# Side-chain substitutions in a minibinder for a polyketide cyclase

The target is a Bacillales polyketide cyclase / dehydrase and lipid transport protein, or possibly one domain of it.

Target sequence: MLTWHKEITIPAPIETIWNLFDLDHIQRIMPNIVEHKPLEIKEGVVGSTYQQTYKEGKRTQTYIVTDIEYENTTHKKHNKIEFTLAKLFKIQAGFTLIKVDEHTTRFIYTGQNEGVSLMGRIFAKLGSQKQNEKVVNDFVELVRTEALKDATKVV

Starting binder: DDDDDEDEVADFVAALADGSASSEEYRLVRMAIRYARHSDFTPRERRAIALLRTLYYSLVSSQ

Here is the predicted structure of the unmutated complex.
């Protein structure tokens, strides 16, 4: 099982960063997602489902994403999702935003990737912690970059 | 059991054949075949890799 935990401080308001994870903006920080469609939305958010399609070159994968944790307050925001990729891996990924001040936010990105089938467990033993760290770092940096773009537009 | 394992491997290779697999899945297949004698694999896993190798090479030789 691969796990990650990455924390950075972003010089952007908490609401600016939170907005990047909205349906209208998610492709800015996840550009390979070509479809992210609500299926069942629950009032408390937890248990809500979405059909998501990921494209890499000419290949696509479609899976169901479920919200499993959610919090949205003025000082702390959190969302954790779960999905199974190609019947091989169960992925849980989540982020937390903690307001430092009106212009600064802590962004915490955590998750895990677990092999859930015989083939998935075989492939997990071949997994690279170094490659996973690169994927995580690239995502976190893209969030920072997109947040900074929006934060600088206010002035 | 072994029959379920064989079905799982065959189903995965079928997904490769129909083009629904990601580039990462193809890379992982090639790595599993290349490192099949890796000491961390269990006997069950090694049997699955051996079948994977057979089916995968049959697939790529037919293309």
């Amino acid at each position: 099982m691969l796990t990650w935990h990455k924390e950075i401080t972003i010089p952007a308001p908490i609401e600016t960063i939170w907005n990047l994870f909205d349906l209208d903006h998610i492709q800015r920080i996840m550009p390979n997602i070509v479809e992210h469609k609500p299926l069942e939305i629950k009032e408390g958010v937890v248990g809500s489902t979405y059909q998501q399609t990921y494209k890499e070159g000419k290949r696509t994968q479609t899976y169901i994403v479920t919200d499993i944790e959610y919090e949205n307050t003025t000082h702390k925001k959190h969302n954790k999702i779960e999905f199974t990729l190609a019947k091989l891996f169960k992925i849980q990924a989540g982020f937390t935003l903690i307001k430092v001040d009106e212009h600064t936010t802590r962004f915490i990105y955590t998750g895990q990737n677990e092999g859930v089938s015989l083939m998935g467990r075989i492939f997990a033993k071949l997994g690279s912690q170094k490659q996973n760290e690169k994927v995580v770092n690239d995502f976190v940096e893209l969030v920072r970059t997109e947040a900074l773009k929006d934060a600088t537009k206010v002035v | 059991d072994d029959d379920d394992d064989e079905d799982e491997v065959a189903d995965f290779v079928a997904a490769l054949a129909d083009g629904s697999a990601s580039s990462e899945e193809y890379r992982l297949v090639r790595m599993a075949i290349r490192y099949a004698r890796h000491s961390d694999f269990t006997p069950r896993e090694r049997r699955a890799i051996a079948l994977l190798r057979t089916l995968y090479y049959s697939l790529v030789s037919s293309q």

All structures and binding effects here are model predictions, and experiments might show something different.

## Design 1

True or false: L28M/M31A strengthens binding? False; predicted binding is essentially unchanged. On binder helix 2, Met28 rests against the target's Phe123 as leucine does, while Ala31 gives up most of methionine's contact with target Leu126, which suggests that contact is dispensable. The starting binder remains the incumbent, the best so far.

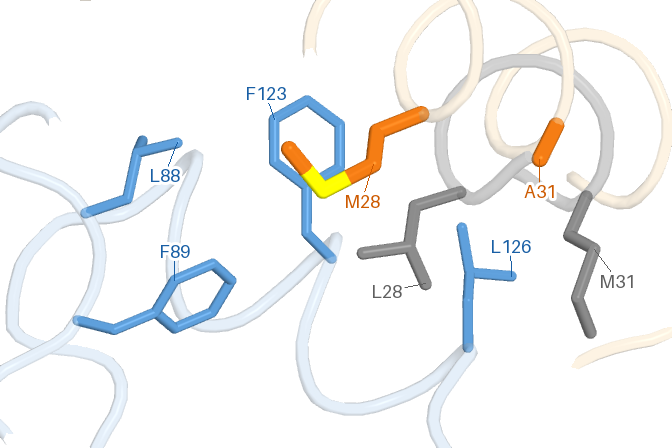
L28M/M31A near target Phe123 and Leu126, with old side chains gray, new ones orange and target residues blue. These views use one predicted model apiece and draw its polar contacts as dashes; the text goes by what most predictions agree on, which may be fewer bonds.

## Design 2

What is the impact of V29T/D40K? Predicted binding strength increases, making this the incumbent. Thr29, like valine, only grazes target Phe123. In the binder's loop, Lys40 keeps its backbone hydrogen bond to target Lys125, adds one to that residue's backbone, and lies against it. Lysine's reach may explain the gain despite the like charges, though neither substitution is tested alone.

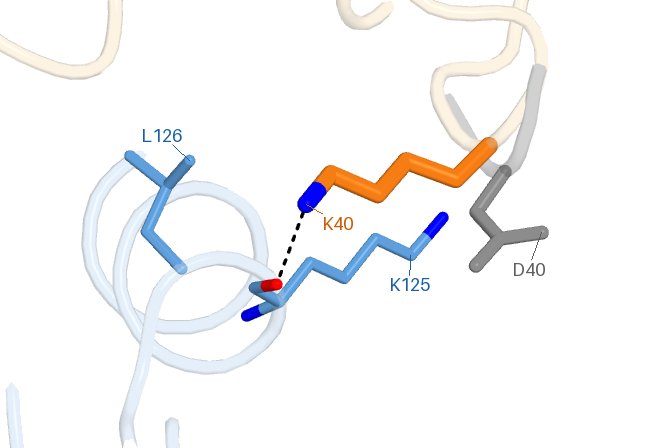
D40K beside target Lys125 and Leu126.

## Design 3

S20N/A32M: keep or toss? Toss; predicted binding is far worse, with no reliable placement on the target. The incumbent's Ser20 brushes target Thr60, and its Ala32 sits just off target Ile122, Phe123 and Leu126. Methionine may be too large for that gap.

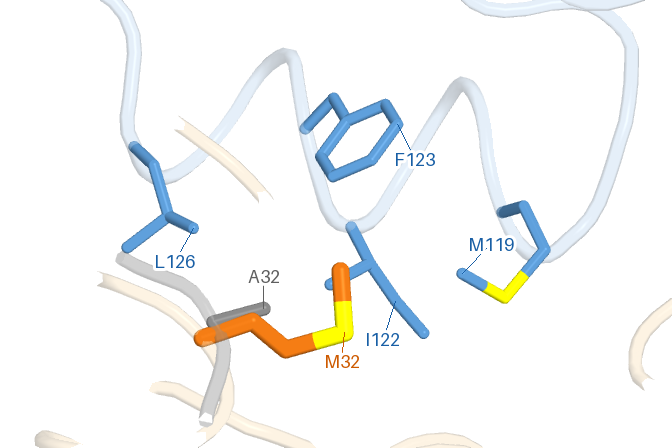
A32M among target Met119, Ile122, Phe123 and Leu126.

## Design 4

What follows from D5E/L28I/A48E? Probably much weaker engagement, and the model cannot settle on a complex. The incumbent's Asp5 and Ala48 both touch target Leu118, while Leu28 meets target Phe89 and Phe123. Putting a charge at 48 against a leucine could be costly, as could branching near the backbone at 28.

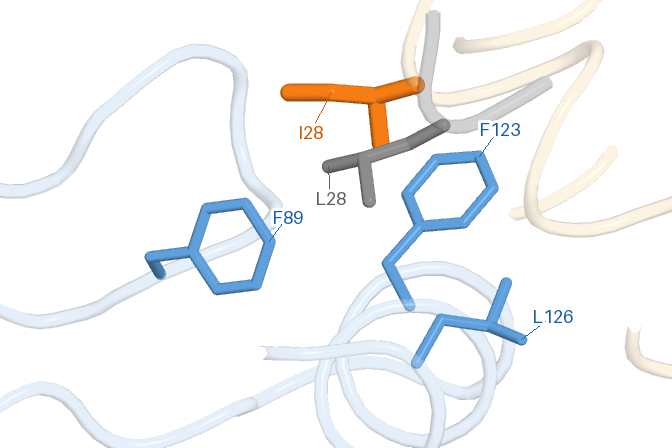
L28I, laid onto the earlier design's pose, near target Phe89, Phe123 and Leu126.

## Design 5

How would D5T/F12M/L28V change engagement? It is predicted to weaken it greatly, leaving no trustworthy pose. Besides altering the contact at target Leu118, it shrinks two hydrophobic binder residues: Phe12, which spans target Leu88, Met119 and Phe123, and Leu28. Smaller side chains plausibly leave this patch underfilled.

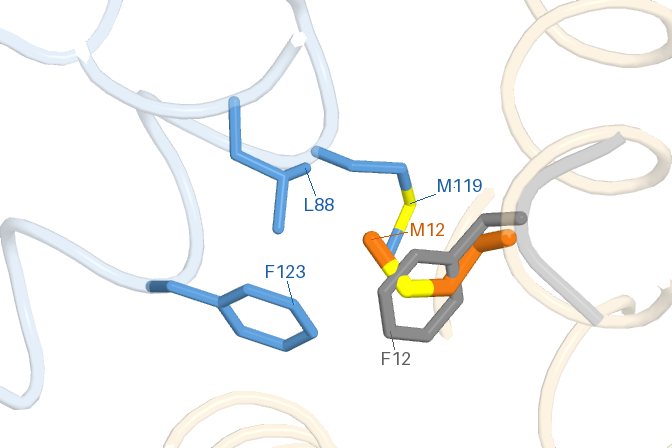
F12M, laid onto the earlier design's pose, near target Leu88, Met119 and Phe123.

## Design 6

True or false: F12Y/T29V/L52V strengthens binding? False; predicted binding gets much weaker. The binder's Tyr12 and Val52 keep their predecessors' partners, and Val29 gains contact with target Phe123. Elsewhere, the binder's Glu8, Ser23 and Tyr26 lose contacts with target Met119, Glu56 and Arg59, respectively. Tyrosine's hydroxyl may suit the oily patch poorly, but the local contacts do not explain so large a drop.

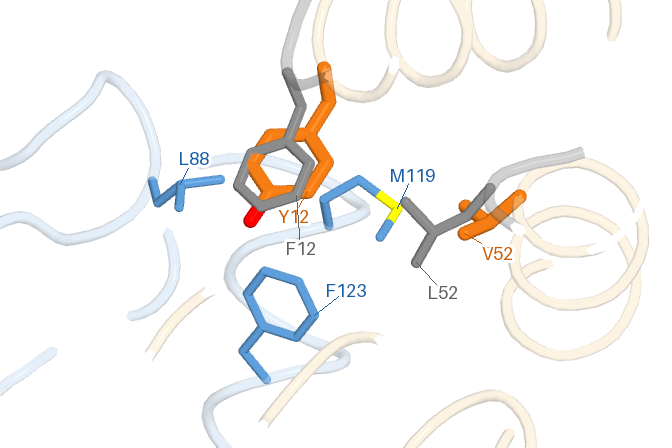
F12Y/L52V against target Leu88, Met119 and Phe123.

## Design 7

What impact does E8D/A48W/I49A have? Predicted binding strength falls sharply, and no convincing complex forms. The incumbent's Glu8 hydrogen-bonds to target Ser117 and the backbone of Leu118 and Met119, where a helix begins; aspartate may fall short. On binder helix 3, Trp48 could crowd target Leu118, while Ala49 removes bulk that covers target Ile122.

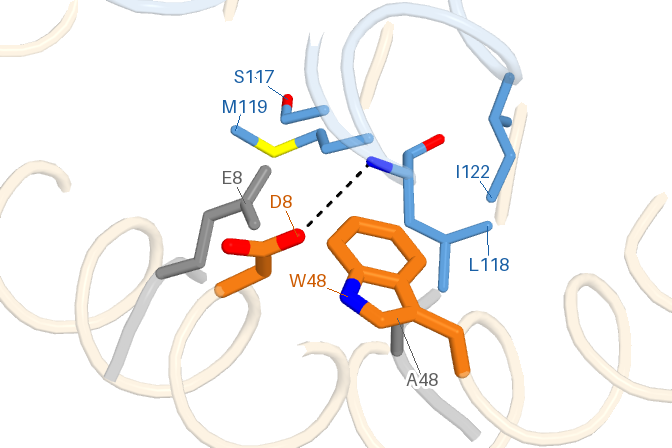
E8D/A48W near target Ser117, Leu118, Met119 and Ile122.

## Design 8

A15F/S20R/E25I: keep or toss? Keep; predicted binding improves, and this becomes the incumbent. The binder's Phe15 reaches target Ala86, where alanine makes no steady contact, and Arg20 skims target Arg59, Thr60 and Gln61. Ile25 gives up glutamate's hydrogen bond to target Gln61 but offers Leu88 a nonpolar neighbor.

Binder Ala32 also settles against target Phe123, while Glu8 and Leu52 stop resting on target Met119. Broader hydrophobic coverage is a plausible reason for the net gain.

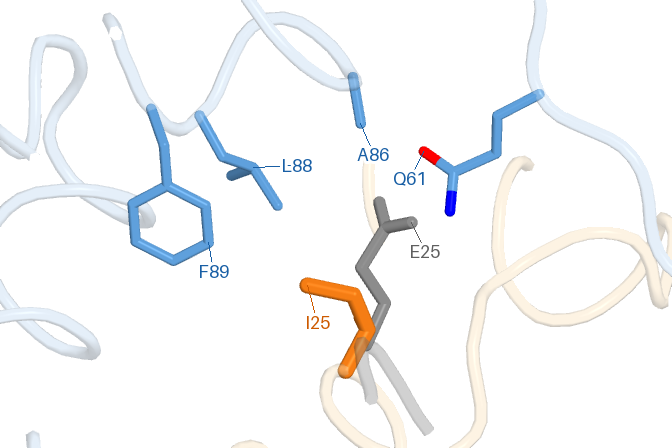
E25I near target Gln61, Ala86, Leu88 and Phe89.

## Design 9

What does D1S/D11E/R20Q mean for engagement? It is probably stronger, so this design takes over as incumbent. Binder position 1 has no steady contact either way. Glu11, longer than aspartate, forms a new salt bridge with target Lys87. Gln20 replaces arginine's glancing contacts with hydrogen bonds to target Thr60, including its backbone, and binder Leu52 regains target Met119. Any of these additions could contribute.

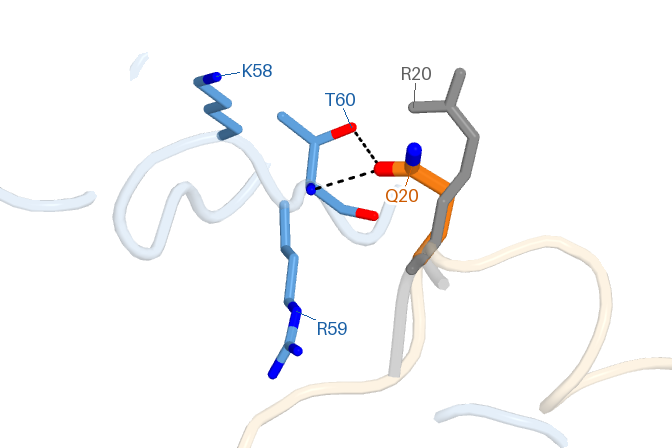
R20Q beside target Lys58, Arg59 and Thr60.

## Design 10

How would I25R/F41E/I49E change engagement? The model expects it to weaken drastically and finds no dependable pose. Three hydrophobic binder residues become charged: Ile25 facing target Leu88, Phe41 facing Ile122, Lys125 and Leu126, and Ile49 facing Ile122. These largely nonpolar surfaces probably offer little compensation for stripping water from a charge.

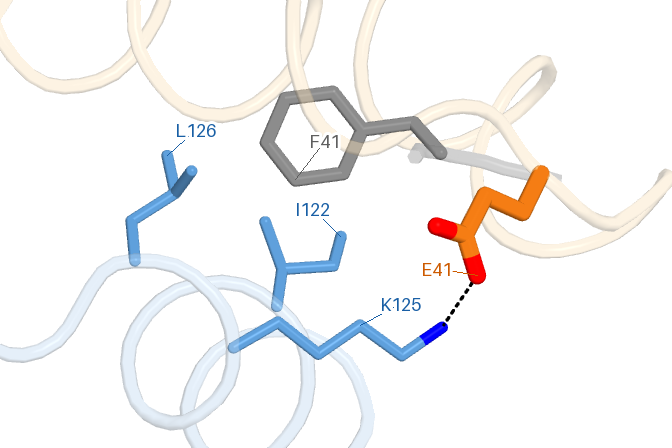
F41E near target Ile122, Lys125 and Leu126.

## Design 11

True or false: E11W/Q20L/K40A strengthens binding? False; predicted binding gets weaker. The binder's Trp11 leans on target Lys87 but cannot form the salt bridge. Leu20 loses the hydrogen bonds to target Thr60, and Ala40 holds target Lys125 only through its own backbone. Together, these polar links appear to be worth more than their nonpolar replacements.

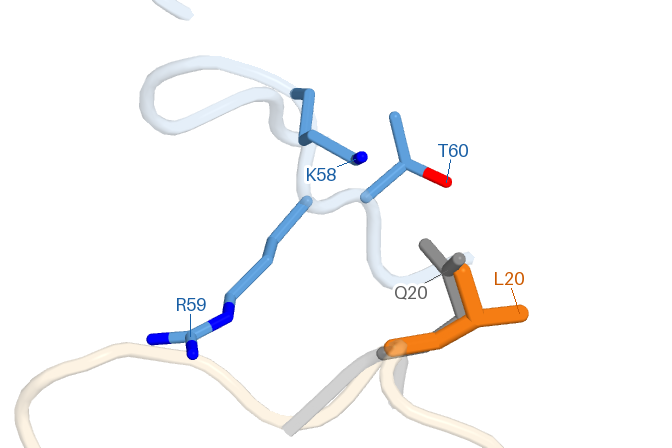
Q20L beside target Lys58, Arg59 and Thr60.

## Design 12

What is the effect of E8S/A21V/L52I? Predicted binding strength decreases greatly. The binder's Ser8 only grazes target Ser117, losing glutamate's hydrogen bonds. Val21 remains peripheral near target Arg59, Ile52 still meets target Met119, and Ala32 slips off target Phe123. The shortened side chain at 8 is the likeliest cause.

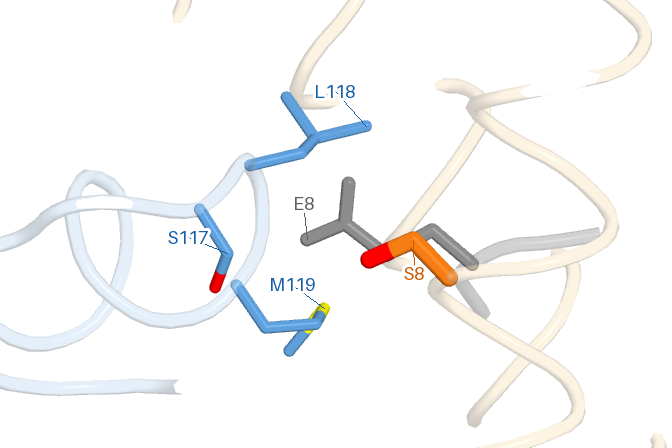
E8S near target Ser117, Leu118 and Met119.

## Design 13

E8Q/Q20M/A48M: keep or toss? Toss; predicted binding worsens. The binder's Gln8 touches target Leu118 without glutamate's hydrogen bonds, hinting that charge matters as well as length. Met20 trades its hydrogen bonds for nonpolar contact with target Arg59 and Thr60. Met48 extends from target Leu118 to Met119 and Ile122, but that added coverage does not rescue the combination.

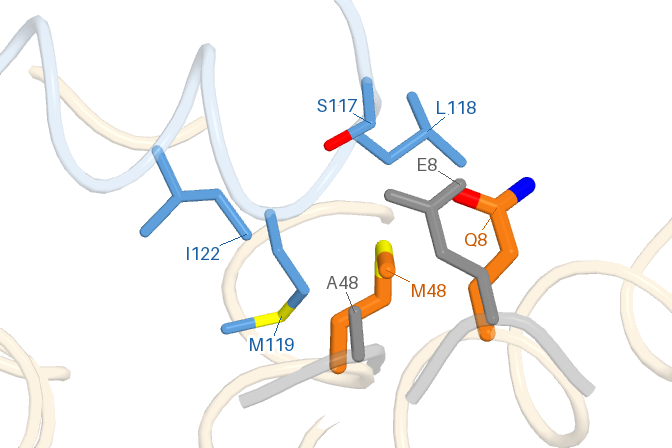
E8Q/A48M near target Ser117, Leu118, Met119 and Ile122.

## Design 14

What follows from E11A/F41R? Probably weaker engagement. The binder's Ala11 loses the salt bridge to target Lys87. Arg41 hydrogen-bonds to the backbone of target Ile122, but gives up the phenyl ring's packing and brings positive charge near target Lys125. Neighboring binder Lys40 also loses part of its hold there, so repulsion may add to the cost.

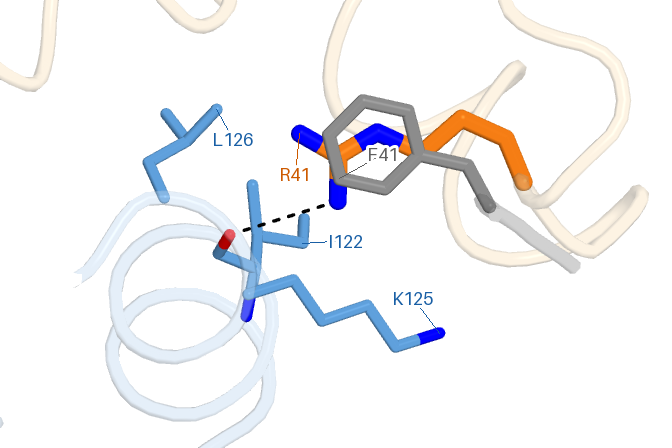
F41R near target Ile122, Lys125 and Leu126.

## Design 15

How would F41L/E45V change engagement? It is expected to weaken it greatly. The binder's Leu41 makes no steady contact, and Val45 keeps target Ile122 but loses glutamate's salt bridge to Lys125. Binder Lys40 lets go of that lysine too, suggesting that these three binder residues hold it cooperatively.

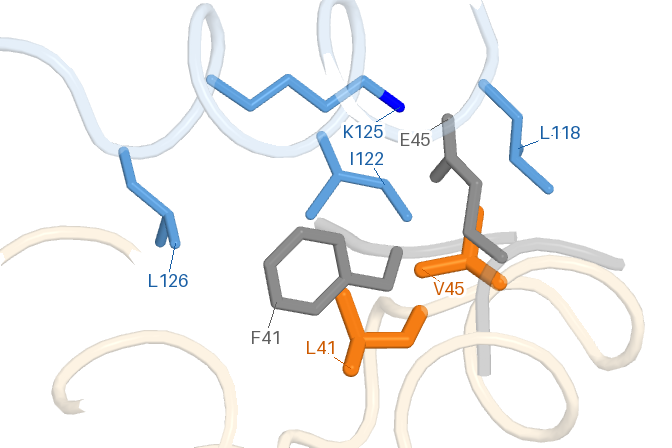
F41L/E45V near target Leu118, Ile122, Lys125 and Leu126.

## Design 16

True or false: F41W/E45I/A48I strengthens binding? False; predicted binding gets much weaker. The binder's Trp41 keeps target Lys125 and Leu126 but misses Ile122. Ile45 touches target Ile122 but forfeits the salt bridge, and Ile48 reaches only Leu118, as alanine does. Binder Glu8 and Lys40 also lose hydrogen bonds, perhaps because the added bulk shifts the fit.

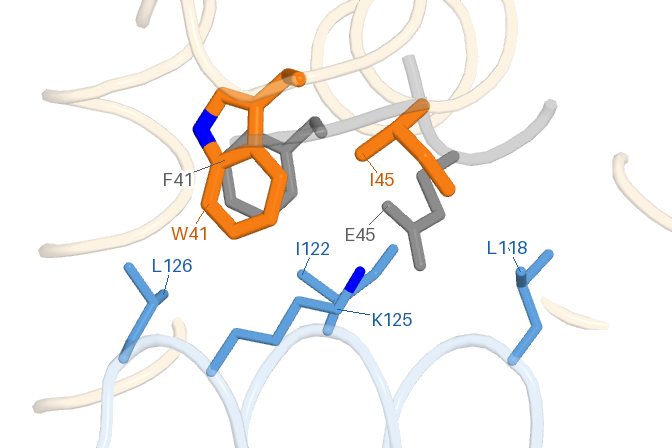
F41W/E45I near target Leu118, Ile122, Lys125 and Leu126.

## Design 17

What impact does L28Y/F41I/A48G have? Predicted binding strength drops steeply. The binder's Tyr28 keeps target Phe123 and exchanges Leu126 for Phe89. Ile41 and Gly48 hardly reach the target, and glycine may also loosen binder helix 3. Binder Val9 gains target Met119, but Glu8, Gln20 and Lys40 lose hydrogen bonds to the target's backbone.

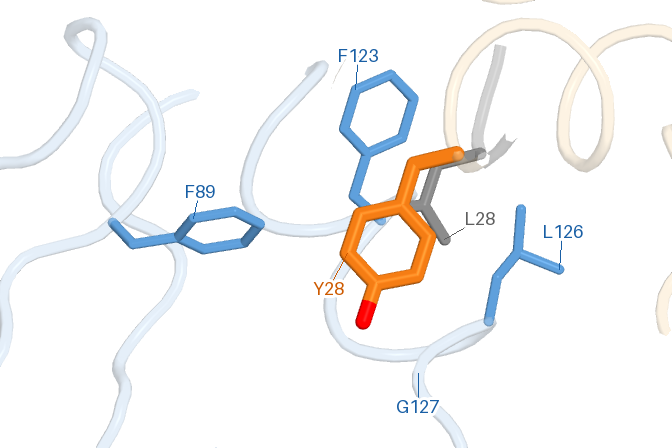
L28Y near target Phe89, Phe123 and Leu126.

## Design 18

E8N/Q20R/E45R: keep or toss? Toss; predicted binding is far worse, with no credible pose. The binder's Asn8 is shorter than glutamate and uncharged, and Arg45 would face target Lys125 with a like charge. Arg20 replaces a hydrogen-bonding residue but is tolerated in design 8, so the other two are stronger suspects.

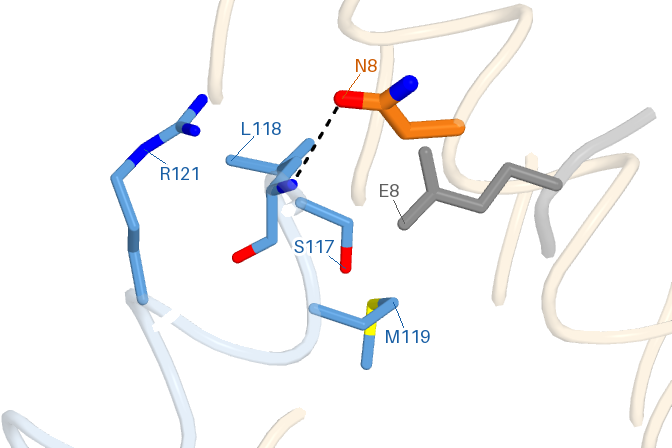
E8N near target Ser117, Leu118, Met119 and Arg121.

## Design 19

What does E8G/F41A/I49P mean for engagement? It is probably much weaker, and the binder's placement becomes uncertain. Gly8 has no side chain to offer target Ser117, and Ala41 lacks the ring that covers target Ile122, Lys125 and Leu126. Pro49 replaces another partner of Ile122 and may distort binder helix 3.

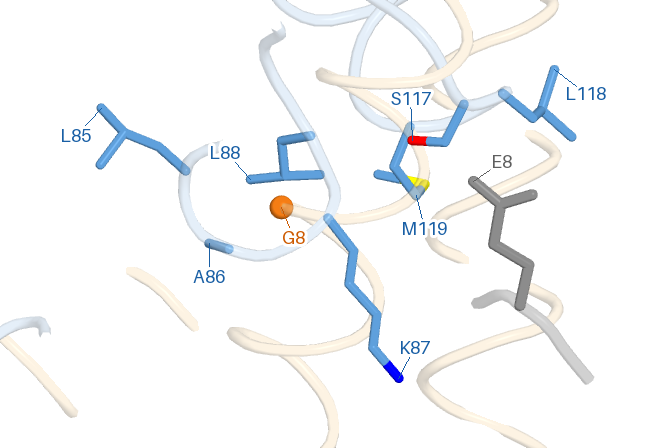
E8G, laid onto the earlier design's pose, near target Ser117, Leu118 and Met119.

## What does this target want?

Design 9 is the overall best, with a confidently modelled interface and far better predicted binding than the start. It carries D1S/D11E/A15F/S20Q/E25I/V29T/D40K.

Final binder: SDDDDEDEVAEFVAFLADGQASSEIYRLTRMAIRYARHSKFTPRERRAIALLRTLYYSLVSSQ

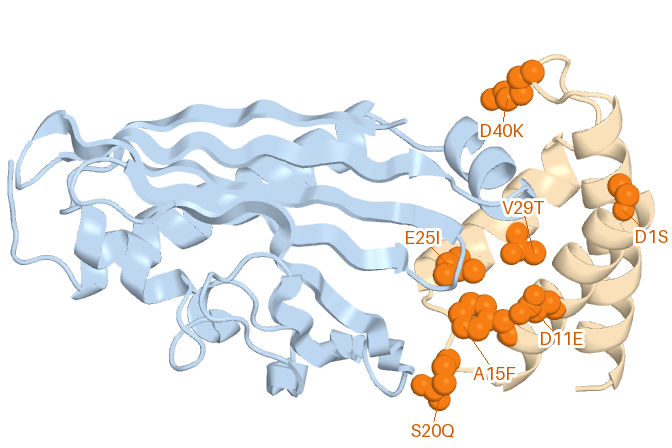
The final complex, with the target pale blue, the binder pale orange and side chains that differ from the start as orange spheres.

Because the substitutions come in groups, lessons about single positions are inferences. The predictions favor hydrophobic coverage of the target helix bearing Leu118, Met119, Ile122, Phe123 and Leu126. The binder supplies phenylalanine at 12 and 41, leucine at 28 and 52, isoleucine at 49, and small alanines at 32 and 48. Its Phe15 and Ile25 extend that surface to target Ala86 and Leu88.

Around this core, they favor polar side chains with enough reach: binder Glu8 at target Ser117 and the adjoining backbone, Glu11 at Lys87, Gln20 at Thr60, and both Lys40 and Glu45 at Lys125.

They disfavor charges on the hydrophobic face, extra bulk at binder positions 32 and 48, and glycine or proline in the binder's helices. Above all, they favor retaining the binder's Glu8, Phe41 and Glu45, since every design that replaces one of them is predicted to bind worse.